Antibody Fv edits against a DUF6894 domain protein

An aspartate on a strand of the target, hydrogen-bonded by the antibody's CDR-H2 loop, is the landmark of this site. The target is a DUF6894 domain-containing protein from the Rhizobium/Agrobacterium group. Every structure and every effect on binding described here is a computer prediction, not a measurement.

Target sequence: MTRYFFHISQSGQTVLDHEGDEFASLDDARTNAVKAVRELVAAKIKSGLIILNEHMEVRDEADALRLIISFHEVIEGQLKR

Starting Fv: VH: QVQLQHSGGGLEQPGGSLRISCAASGFTLSYNIMSWVRQAPGKGLQWVSTISGSGGVTHYADSVRGRFTVSRDTSKNMVYLQMNSLRVEDTALYYCVKTRYGLDFWGQGTLVTVSS VL: DIQMTQSPATLSVSPGETVTLSCRASQSIKPAVAWYRHKAGQAPMILVSGGGFRPSGAPARFSGSGYGTEFTLTITSLQSEDFAVYYCLQTLDSPRTFGQGTKVEVK

Backbone model:
């Protein structure tokens, strides 16, 4: 199990995830990150808020950047023509 | 809307047990961190315990470690605090708190009273 | 455990004033601090976290500053709802720990 931290960059600020969570693999952490972003986006949409160029940064215990999850790209993955 | 609905508070004797509950709505427990925070009468806030979305990360304040157990039921979107070996100093208003992504949401709390 | 020490214990001020509350950590917590306002009969409300992030719903008159061991919360133009108890919380390490609180009361 490896601990990963899920930080959010928005409007020039970073909202830190100080607790993190444990996953068996980076792929599991990616799945969690994508699902968390979907929930955050859905909450913003329900509140009538604009989705800006926000990203989730997934970092390990050494503070090494392992993943970047774009809010826009997650939304685009749910859209078809 | 995020909502946290408390239940299970009440009166108990020293040495007794009690389970308090928090029903979450408007978000998924699996992607969030839930905490219990308490305030004894006339005192400040005290962090009690935390459980991660996976359930794999739990933390306890030293004053409750070994006596209290935090748990969750993701199918019901419920968080629990099992309180065993209760002491008078555990008397407090207990808050359930969603604490991840810089967005805190607090329940209104449930009162636990421990007295002879 | 990381100890958080708030000062002053009580602050008597008039509406419309600007005040600064202090919080000191027993060891470096980087910017892993959060500030809360707690009015009697209500749940605590988060005002500022981390590097000065103000969550949606927190009034713009609140601003946080600090890094390492020394942190401040500034309240500009105090409103009636700001007469309350304020807590800092370190979120860097477990167990998370609150300061003992600062009571802001009307002069």
């Amino acid at each position: 199990m490896t601990r990963y931290f899920f930080h959010i960059s928005q409007s020039g600020q970073t909202v830190l995830d100080h607790e993190g969570d444990e996953f068996a693999s980076l792929d599991d952490a990616r799945t969690n990150a994508v699902k968390a972003v979907r929930e955050l986006v859905a909450a913003k949409i329900k509140s009538g808020l604009i989705i800006l160029n926000e990203h989730m940064e997934v970092r390990d215990e050494a503070d090494a950047l392992r993943l970047i999850i774009s809010f826009h790209e997650v939304i685009e993955g749910q859209l078809k023509r | 809307q995020v909502q946290l609905q408390h239940s299970g508070g009440g009166l108990e004797q020293p040495g007794g047990s009690l389970r308090i509950s928090c029903a979450a709505s408007g978000f998924t427990l699996s992607y969030n961190i839930m905490s219990w925070v308490r305030q004894a009468p006339g005192k400040g806030l005290q962090w009690v315990s935390t459980i991660s979305g996976s359930g794999g990360v739990t933390h306890y304040a030293d004053s409750v470690r070994g006596r209290f157990t935090v748990s969750r039921d993701t199918s019901k979107n419920m968080v629990y605090l099992q309180m065993n070996s209760l002491r008078v100093e555990d008397t407090a208003l207990y808050y359930c708190v969603k604490t991840r992504y810089g967005l805190d949401f607090w329940g209104q709390g449930t009162l636990v009273t421990v007295s002879s | 455990d990381i100890q958080m020490t708030q000062s002053p214990a009580t602050l008597s001020v008039s509406p419309g004033e600007t005040v600064t509350l202090s919080c000191r950590a027993s060891q470096s917590i980087k910017p892993a601090v959060a500030w809360y306002r707690h009015k009697a009969g209500q749940a605590p409300m988060i005002l500022v976290s981390g590097g000065g992030f103000r969550p949606s719903g927190a009034p713009a008159r609140f601003s946080g500053s600090g890094y390492g061991t020394e942190f401040t919360l500034t309240i500009t133009s105090l409103q009636s709802e700001d007469f309350a108890v304020y807590y800092c919380l370190q979120t860097l390490d477990s167990p998370r720990t609150f300061g003992q609180g600062t009571k802001v009361e009307v002069k």

H: and L: mark the antibody's heavy and light chains, each numbered sequentially, and unprefixed residues belong to the target. Each mutant is built on and compared with the template, the best design so far.

Mutant 1. The edit is H:serine 30 to glycine, in CDR-H1, where the serine grazes Asn32. Computed binding goes down. The glycine keeps no steady contact and the antibody shifts on the target, perhaps because a more flexible backbone holds the loop less firmly.

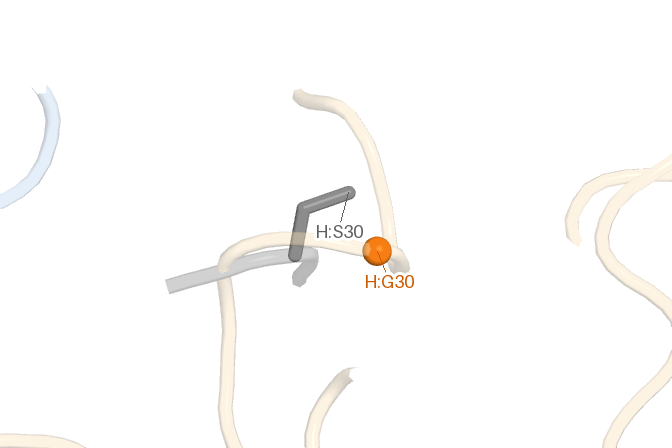
H:serine 30 to glycine, with the old side chain gray and the new orange; target residues, blue in close-ups, are too distant to appear here. Each close-up shows one of several predicted models, with close polar atoms joined by dashes; the discussion ignores those that don't recur across predictions.

Mutant 2. H:valine 57 to leucine changes a CDR-H2 residue lying against Arg3, Asp21 and Glu22, and L:threonine 91 to serine changes a CDR-L3 residue that touches and hydrogen-bonds to His18. The pair gives a predicted gain and becomes the template. H:Leu57 keeps the same neighbors, while L:Ser91 only brushes His18 and Glu19. The longer leucine may cover its patch better, though neither edit is tested alone.

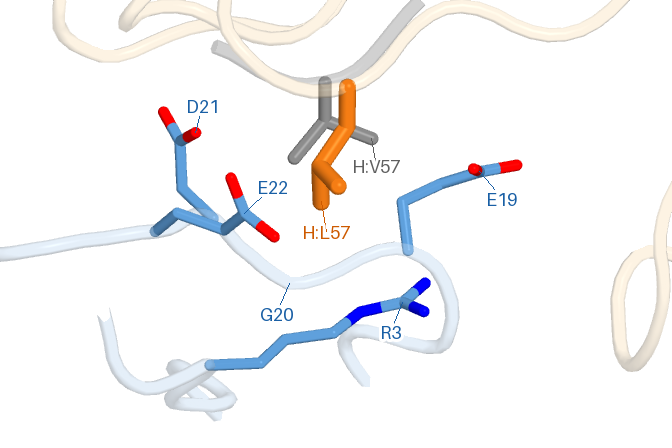
H:valine 57 to leucine, with Arg3, Asp21 and Glu22.

Mutant 3. H:phenylalanine 27 to asparagine replaces a CDR-H1 ring at the fringe of Glu39, and L:glycine 51 to threonine alters a CDR-L2 position with no regular target contact. The mutant ranks far lower, and its complex cannot be modelled reliably. Such sparse contacts do not explain the loss, but either original residue may support its loop's shape.

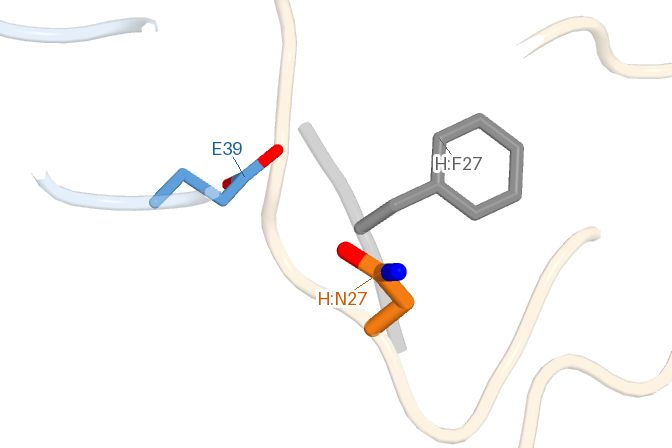
H:phenylalanine 27 to asparagine near Glu39, with the mutant laid onto the template's pose.

Mutant 4. H:phenylalanine 27 to leucine is paired with H:threonine 28 to isoleucine. The ring skims Glu39, and the threonine hydrogen-bonds to it through both backbone and side chain. The result is a large predicted loss. H:Leu27 still skims Glu39, but H:Ile28 keeps only the backbone bond, and H:Tyr31 loses touch with that glutamate. The missing hydroxyl is a likely contributor.

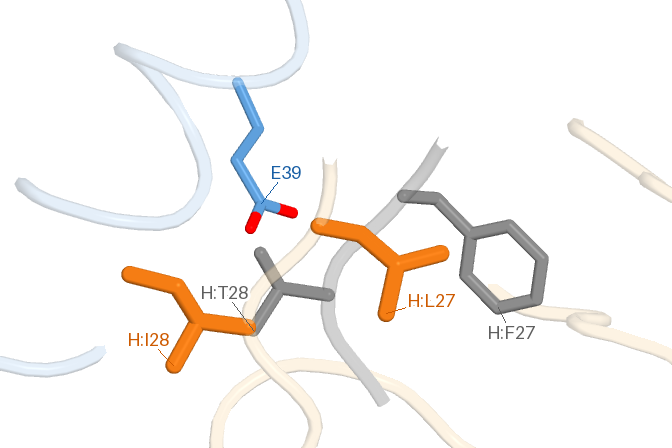
H:threonine 28 to isoleucine and H:phenylalanine 27 to leucine, beside Glu39.

Mutant 5. H:serine 54 to glycine alters a CDR-H2 residue whose backbone and hydroxyl both bond to Asp21. This is expected to reduce affinity sharply. The backbone bond survives, but the pose moves, H:Leu57 leaves Asp21, and H:Arg100 forms a salt bridge there. The hydroxyl probably helps fix the loop around the carboxylate, and the new bridge does not make up for it.

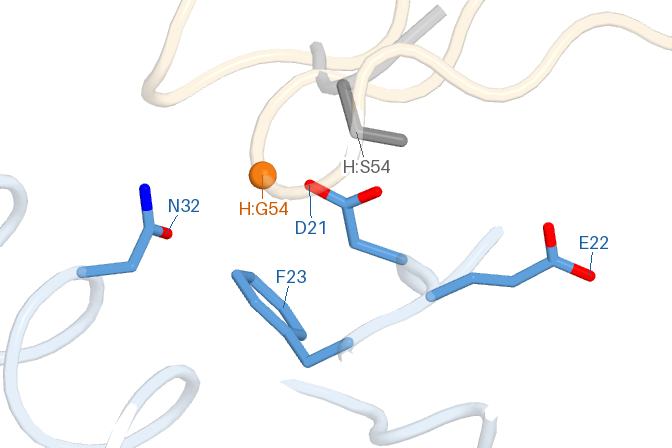
H:serine 54 to glycine, with Asp21, Glu22, Phe23 and Asn32.

Mutant 6. The edits are H:arginine 100 to lysine, H:tyrosine 101 to aspartate and L:serine 91 to arginine. In CDR-H3, the arginine bridges to Asp17 and bonds to the Gly20 backbone, while the tyrosine rests against Ile8, Leu40 and Met56. The serine brushes His18 and Glu19. Computed binding falls steeply, and no dependable pose emerges. A carboxylate among nonpolar side chains is plausibly costly, but any of the edits could contribute.

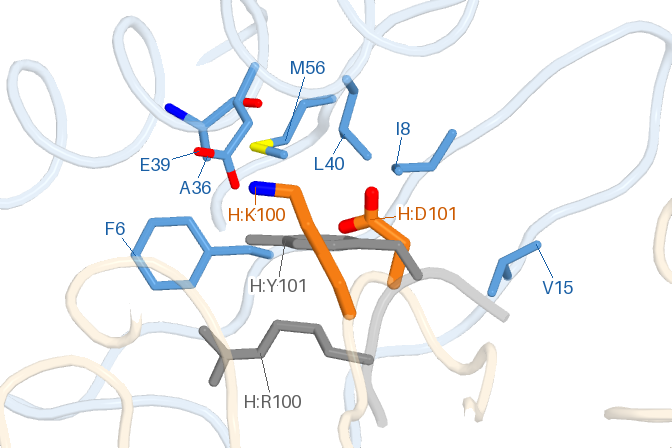
H:tyrosine 101 to aspartate and H:arginine 100 to lysine, laid onto the template's pose near Ile8, Leu40 and Met56.

Mutant 7. L:leucine 92 to proline changes a CDR-L3 residue with no lasting target contact. The mutant ranks about level with the template, which stays in place. L:Pro92 and L:Ser91 now lie against His18 while L:Ala32 comes away from it, so the changes may simply cancel.

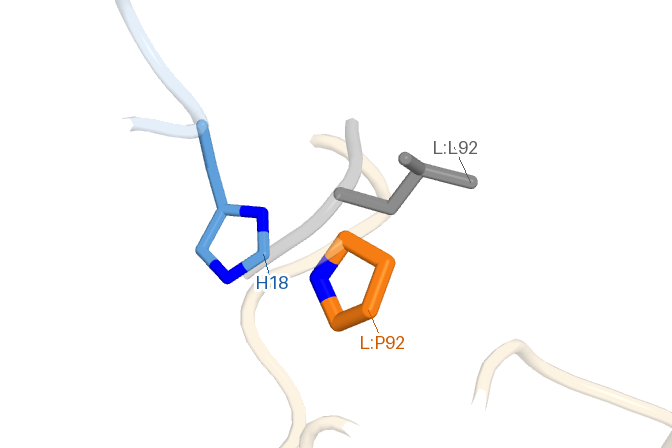
L:leucine 92 to proline, next to His18.

Mutant 8. H:leucine 57 to threonine shortens the side chain covering Arg3, Asp21 and Glu22, and L:phenylalanine 53 to serine removes a CDR-L2 ring from Val15. Together they give a predicted loss. H:Thr57 hydrogen-bonds to Glu22, and L:Ser53 to the Thr14 backbone. Such bonds must compete with water, and they seem a poor trade for the close nonpolar fit given up.

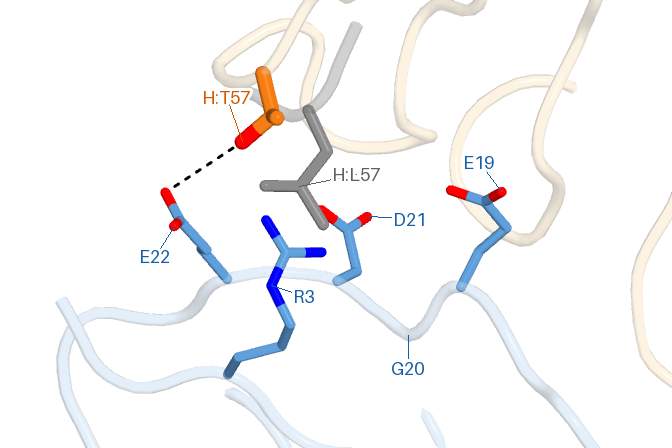
H:leucine 57 to threonine, with Arg3, Asp21 and Glu22.

Mutant 9. H:threonine 28 to arginine puts a positive charge where the threonine's backbone and hydroxyl bond to Glu39. Computed binding goes down heavily. H:Arg28 hardly reaches the glutamate and forms no salt bridge, and H:Arg100 loses some of its hold on Asp17 and Gly20. The position appears to need a short hydrogen-bond donor more than an opposite charge, which also fits mutant 4.

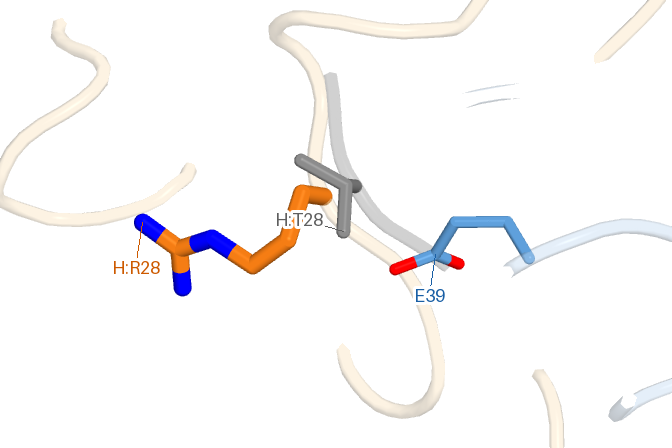
H:threonine 28 to arginine, beside Glu39.

Mutant 10. H:tyrosine 31 to lysine replaces a ring lying along the helix at Lys35, Ala36 and Glu39. H:leucine 103 to tryptophan enlarges a CDR-H3 residue just within reach of Leu40. This mutant ranks far lower, with no trustworthy placement on the target. Lysine lacks the ring's flat surface and may repel Lys35, while tryptophan may crowd its loop.

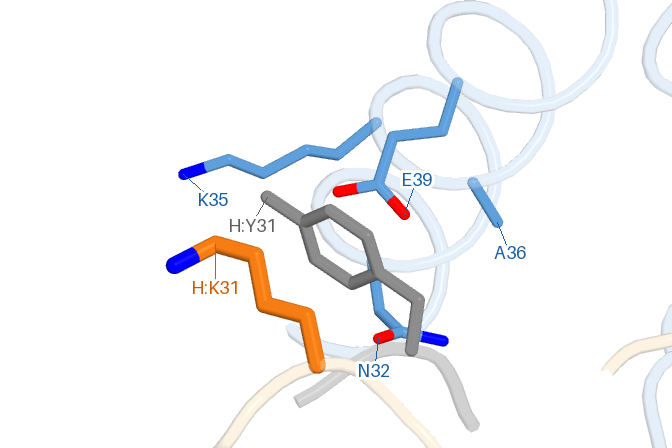
H:tyrosine 31 to lysine, with Asn32, Lys35, Ala36 and Glu39.

Mutant 11. H:leucine 57 to threonine is combined with H:tyrosine 101 to arginine. The leucine covers Arg3, Asp21 and Glu22, and the tyrosine meets Ile8, Leu40 and Met56. The combination is expected to reduce affinity. H:Thr57 only grazes Arg3 and Glu22. H:Arg101 bonds to the Phe6 backbone and runs along Ile8, Val15, Leu16 and Asp17. Both a smaller residue at H:57 and a charge in largely nonpolar surroundings may carry a cost.

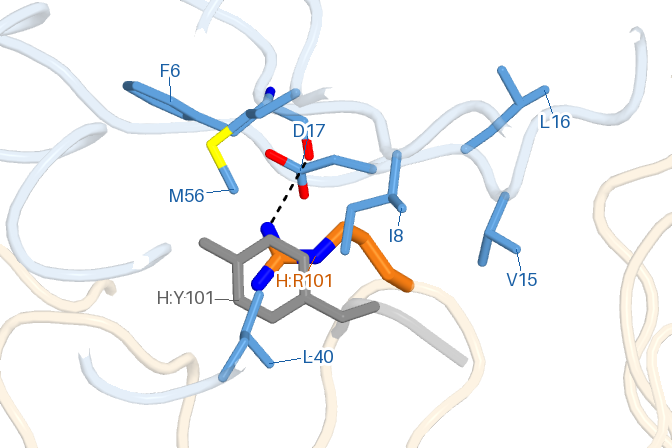
H:tyrosine 101 to arginine, with Phe6, Ile8, Val15, Asp17, Leu40 and Met56.

Mutant 12. H:tyrosine 101 to histidine puts a smaller ring in the place bounded by Ile8, Leu40 and Met56. Computed binding goes down. H:His101 bonds to the Phe6 backbone and touches Ile8 and Val15, leaving Leu40 and Met56. With this edit isolated, the likely reading is that one backbone bond does not repay burying a more polar side chain here.

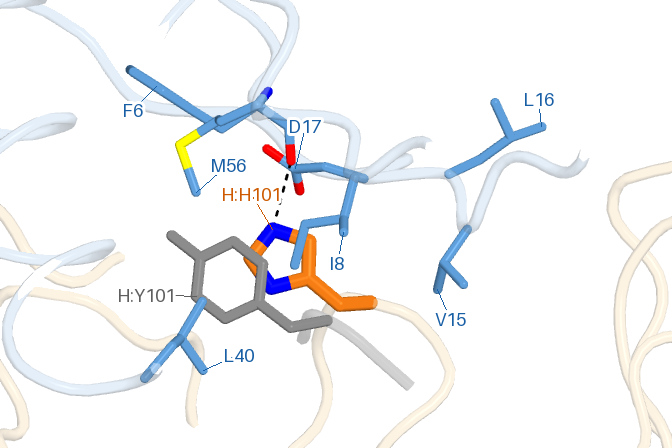
H:tyrosine 101 to histidine, with Phe6, Ile8, Val15, Leu40 and Met56.

Mutant 13. H:serine 52 to arginine and H:glycine 56 to aspartate both fall in CDR-H2, where the serine hydrogen-bonds to Asp21 and the glycine just reaches Glu22. A large predicted loss follows. H:Arg52 touches Glu19 and Asp21 and bonds to the Glu19 backbone, but it gives up the Asp21 bond and nears the like-charged Arg3. H:Asp56 finds no steady partner, and H:Leu57 loses Arg3 and Asp21. Crowding and repulsion probably upset the loop.

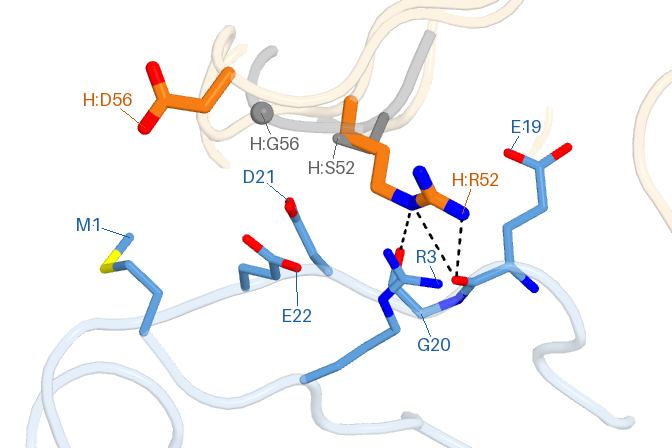
H:serine 52 to arginine and H:glycine 56 to aspartate, with Arg3, Glu19, Asp21 and Glu22.

Mutant 14. H:isoleucine 33 to histidine changes a CDR-H1 residue that leans on Glu19. The edit is expected to enhance affinity, and this mutant becomes the template. H:His33 stays against Glu19 and takes over from H:Arg100 in bonding to the Gly20 backbone. A ring that can donate hydrogen bonds likely suits this acidic loop better than plain hydrocarbon.

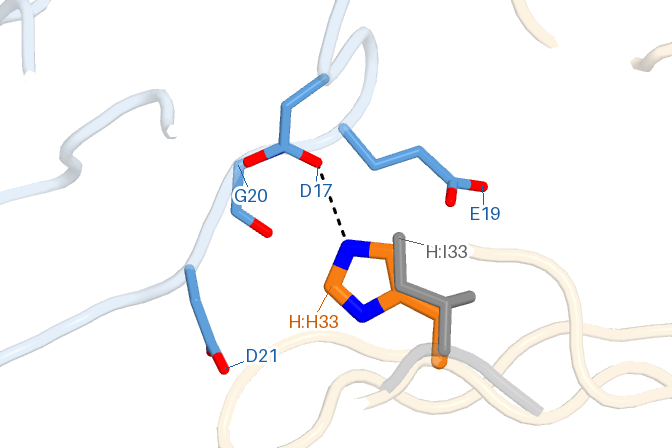
H:isoleucine 33 to histidine, with Asp17, Glu19, Gly20 and Asp21.

Mutant 15. The edits are H:tyrosine 101 to methionine, L:serine 56 to aspartate and L:aspartate 93 to glutamate. The tyrosine contacts Ile8, Leu40 and Met56, the CDR-L2 serine touches Leu49, and the CDR-L3 aspartate has no regular partner. Computed binding goes up, and all three edits enter the template. H:Met101 settles against Ile8 and Val15, L:Asp56 keeps Leu49 and adds a salt bridge to Lys44, and L:Glu93 brushes His18. H:Thr50 and H:His59 now meet Glu19, while H:Arg100 loses its bridge to Asp17. The Lys44 bridge and a flexible nonpolar residue at H:101 are both plausible causes, but neither is isolated.

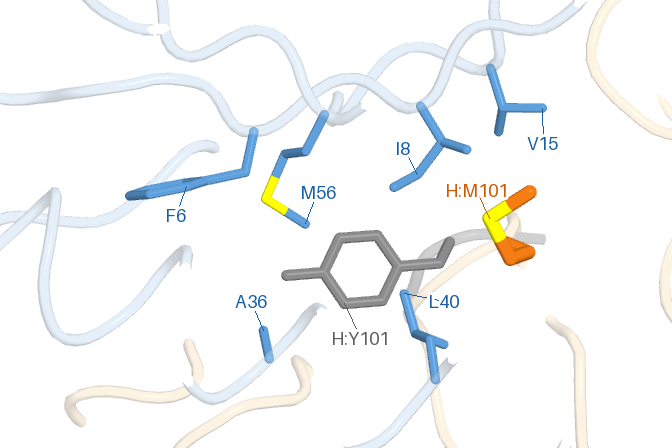
H:tyrosine 101 to methionine, with Ile8, Val15, Leu40 and Met56.

Mutant 16. H:tyrosine 31 to glutamate replaces the ring on Lys35, Ala36 and Glu39. L:arginine 96 to leucine replaces a CDR-L3 residue that touches His18 and bridges to Glu19. The predicted loss is severe, and the model cannot place the antibody with any certainty. Leucine cannot pair with Glu19, and glutamate lacks the ring's surface and may repel Glu39, so either edit could be responsible.

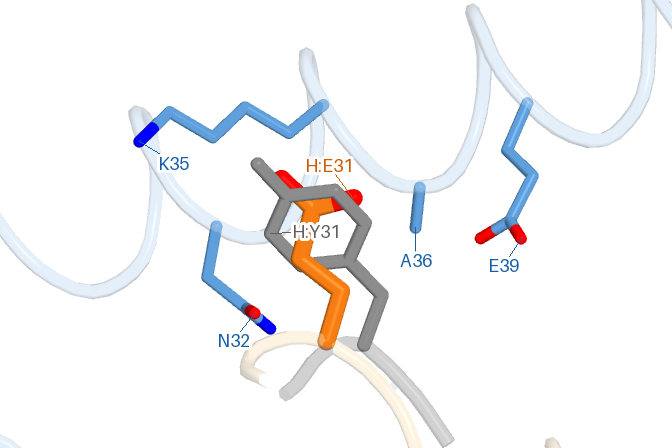
H:tyrosine 31 to glutamate, with Asn32, Lys35, Ala36 and Glu39.

Mutant 17. L:aspartate 56 to glutamate lengthens the residue that bridges to Lys44 and touches Leu49. L:leucine 92 to phenylalanine enlarges one that skims Leu16 and His18. The mutant ranks much lower. L:Glu56 keeps Leu49 but bonds to Ser47 in place of Lys44, L:Phe92 adds no contact, and H:Met101 and L:Ser49 both leave Val15. The longer acid may be the wrong length for the bridge, though the phenylalanine could share the blame.

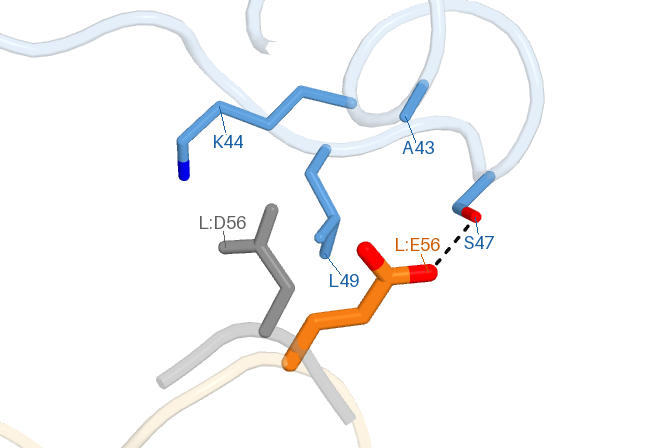
L:aspartate 56 to glutamate, with Lys44, Ser47 and Leu49.

Mutant 18. H:threonine 28 to isoleucine and H:serine 52 to glutamate replace hydroxyl residues bonded to Glu39 and Asp21, respectively. Computed binding drops a long way. The pose shifts and H:Ile28 scarcely meets Glu39. H:Glu52 bridges to Arg3 but sits close to the like-charged Asp21. Losing hydrogen bonds at both acids probably outweighs the new bridge.

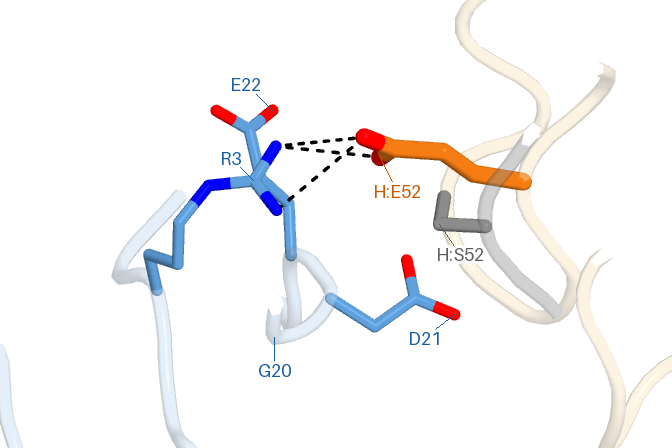
H:serine 52 to glutamate, with Arg3, Gly20, Asp21 and Glu22.

The best design is mutant 15, which also carries the edits of mutants 2 and 14. It ranks far higher than the starting Fv, and its interface is modelled with confidence.

Final Fv: VH: QVQLQHSGGGLEQPGGSLRISCAASGFTLSYNHMSWVRQAPGKGLQWVSTISGSGGLTHYADSVRGRFTVSRDTSKNMVYLQMNSLRVEDTALYYCVKTRMGLDFWGQGTLVTVSS VL: DIQMTQSPATLSVSPGETVTLSCRASQSIKPAVAWYRHKAGQAPMILVSGGGFRPDGAPARFSGSGYGTEFTLTITSLQSEDFAVYYCLQSLESPRTFGQGTKVEVK

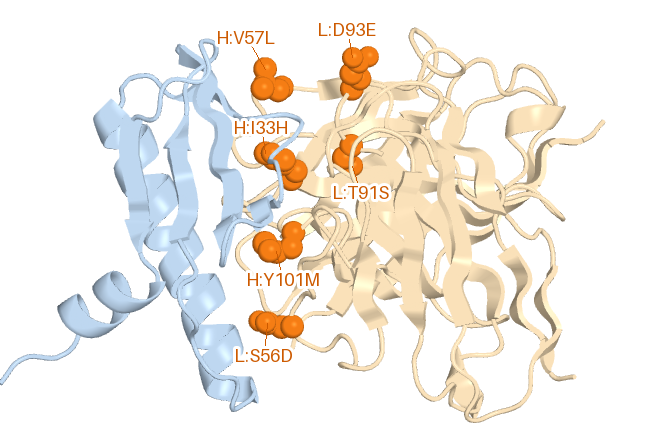
The final complex, with the target pale blue, the antibody pale orange and the side chains that differ from the start as orange spheres.

The predictions favor short hydroxyl side chains facing the target's acids: H:Ser52 and H:Ser54 at Asp21, and H:Thr28 at Glu39. Along the loop from Asp17 to Gly20 they favor H:His33 as a hydrogen-bonding partner, and the best design keeps L:Arg96 paired with Glu19.

Larger uncharged side chains supply the close fit, with H:Tyr31 on the helix, H:Leu57 over Arg3 and Glu22, L:Phe53 on Val15, and methionine or tyrosine at H:101 beside Ile8. At the edge, the predictions favor aspartate at L:56 for reaching Lys44. Most of these preferences rest on combined edits and are less certain than those at H:28, H:33 and H:54.

The predictions argue against glycine at H:30 or H:54, histidine or charged residues at H:101, and charges at H:31. They also disfavor replacing the hydroxyls at H:28 and H:52 with long charged side chains, even when an opposite charge on the target lies nearby.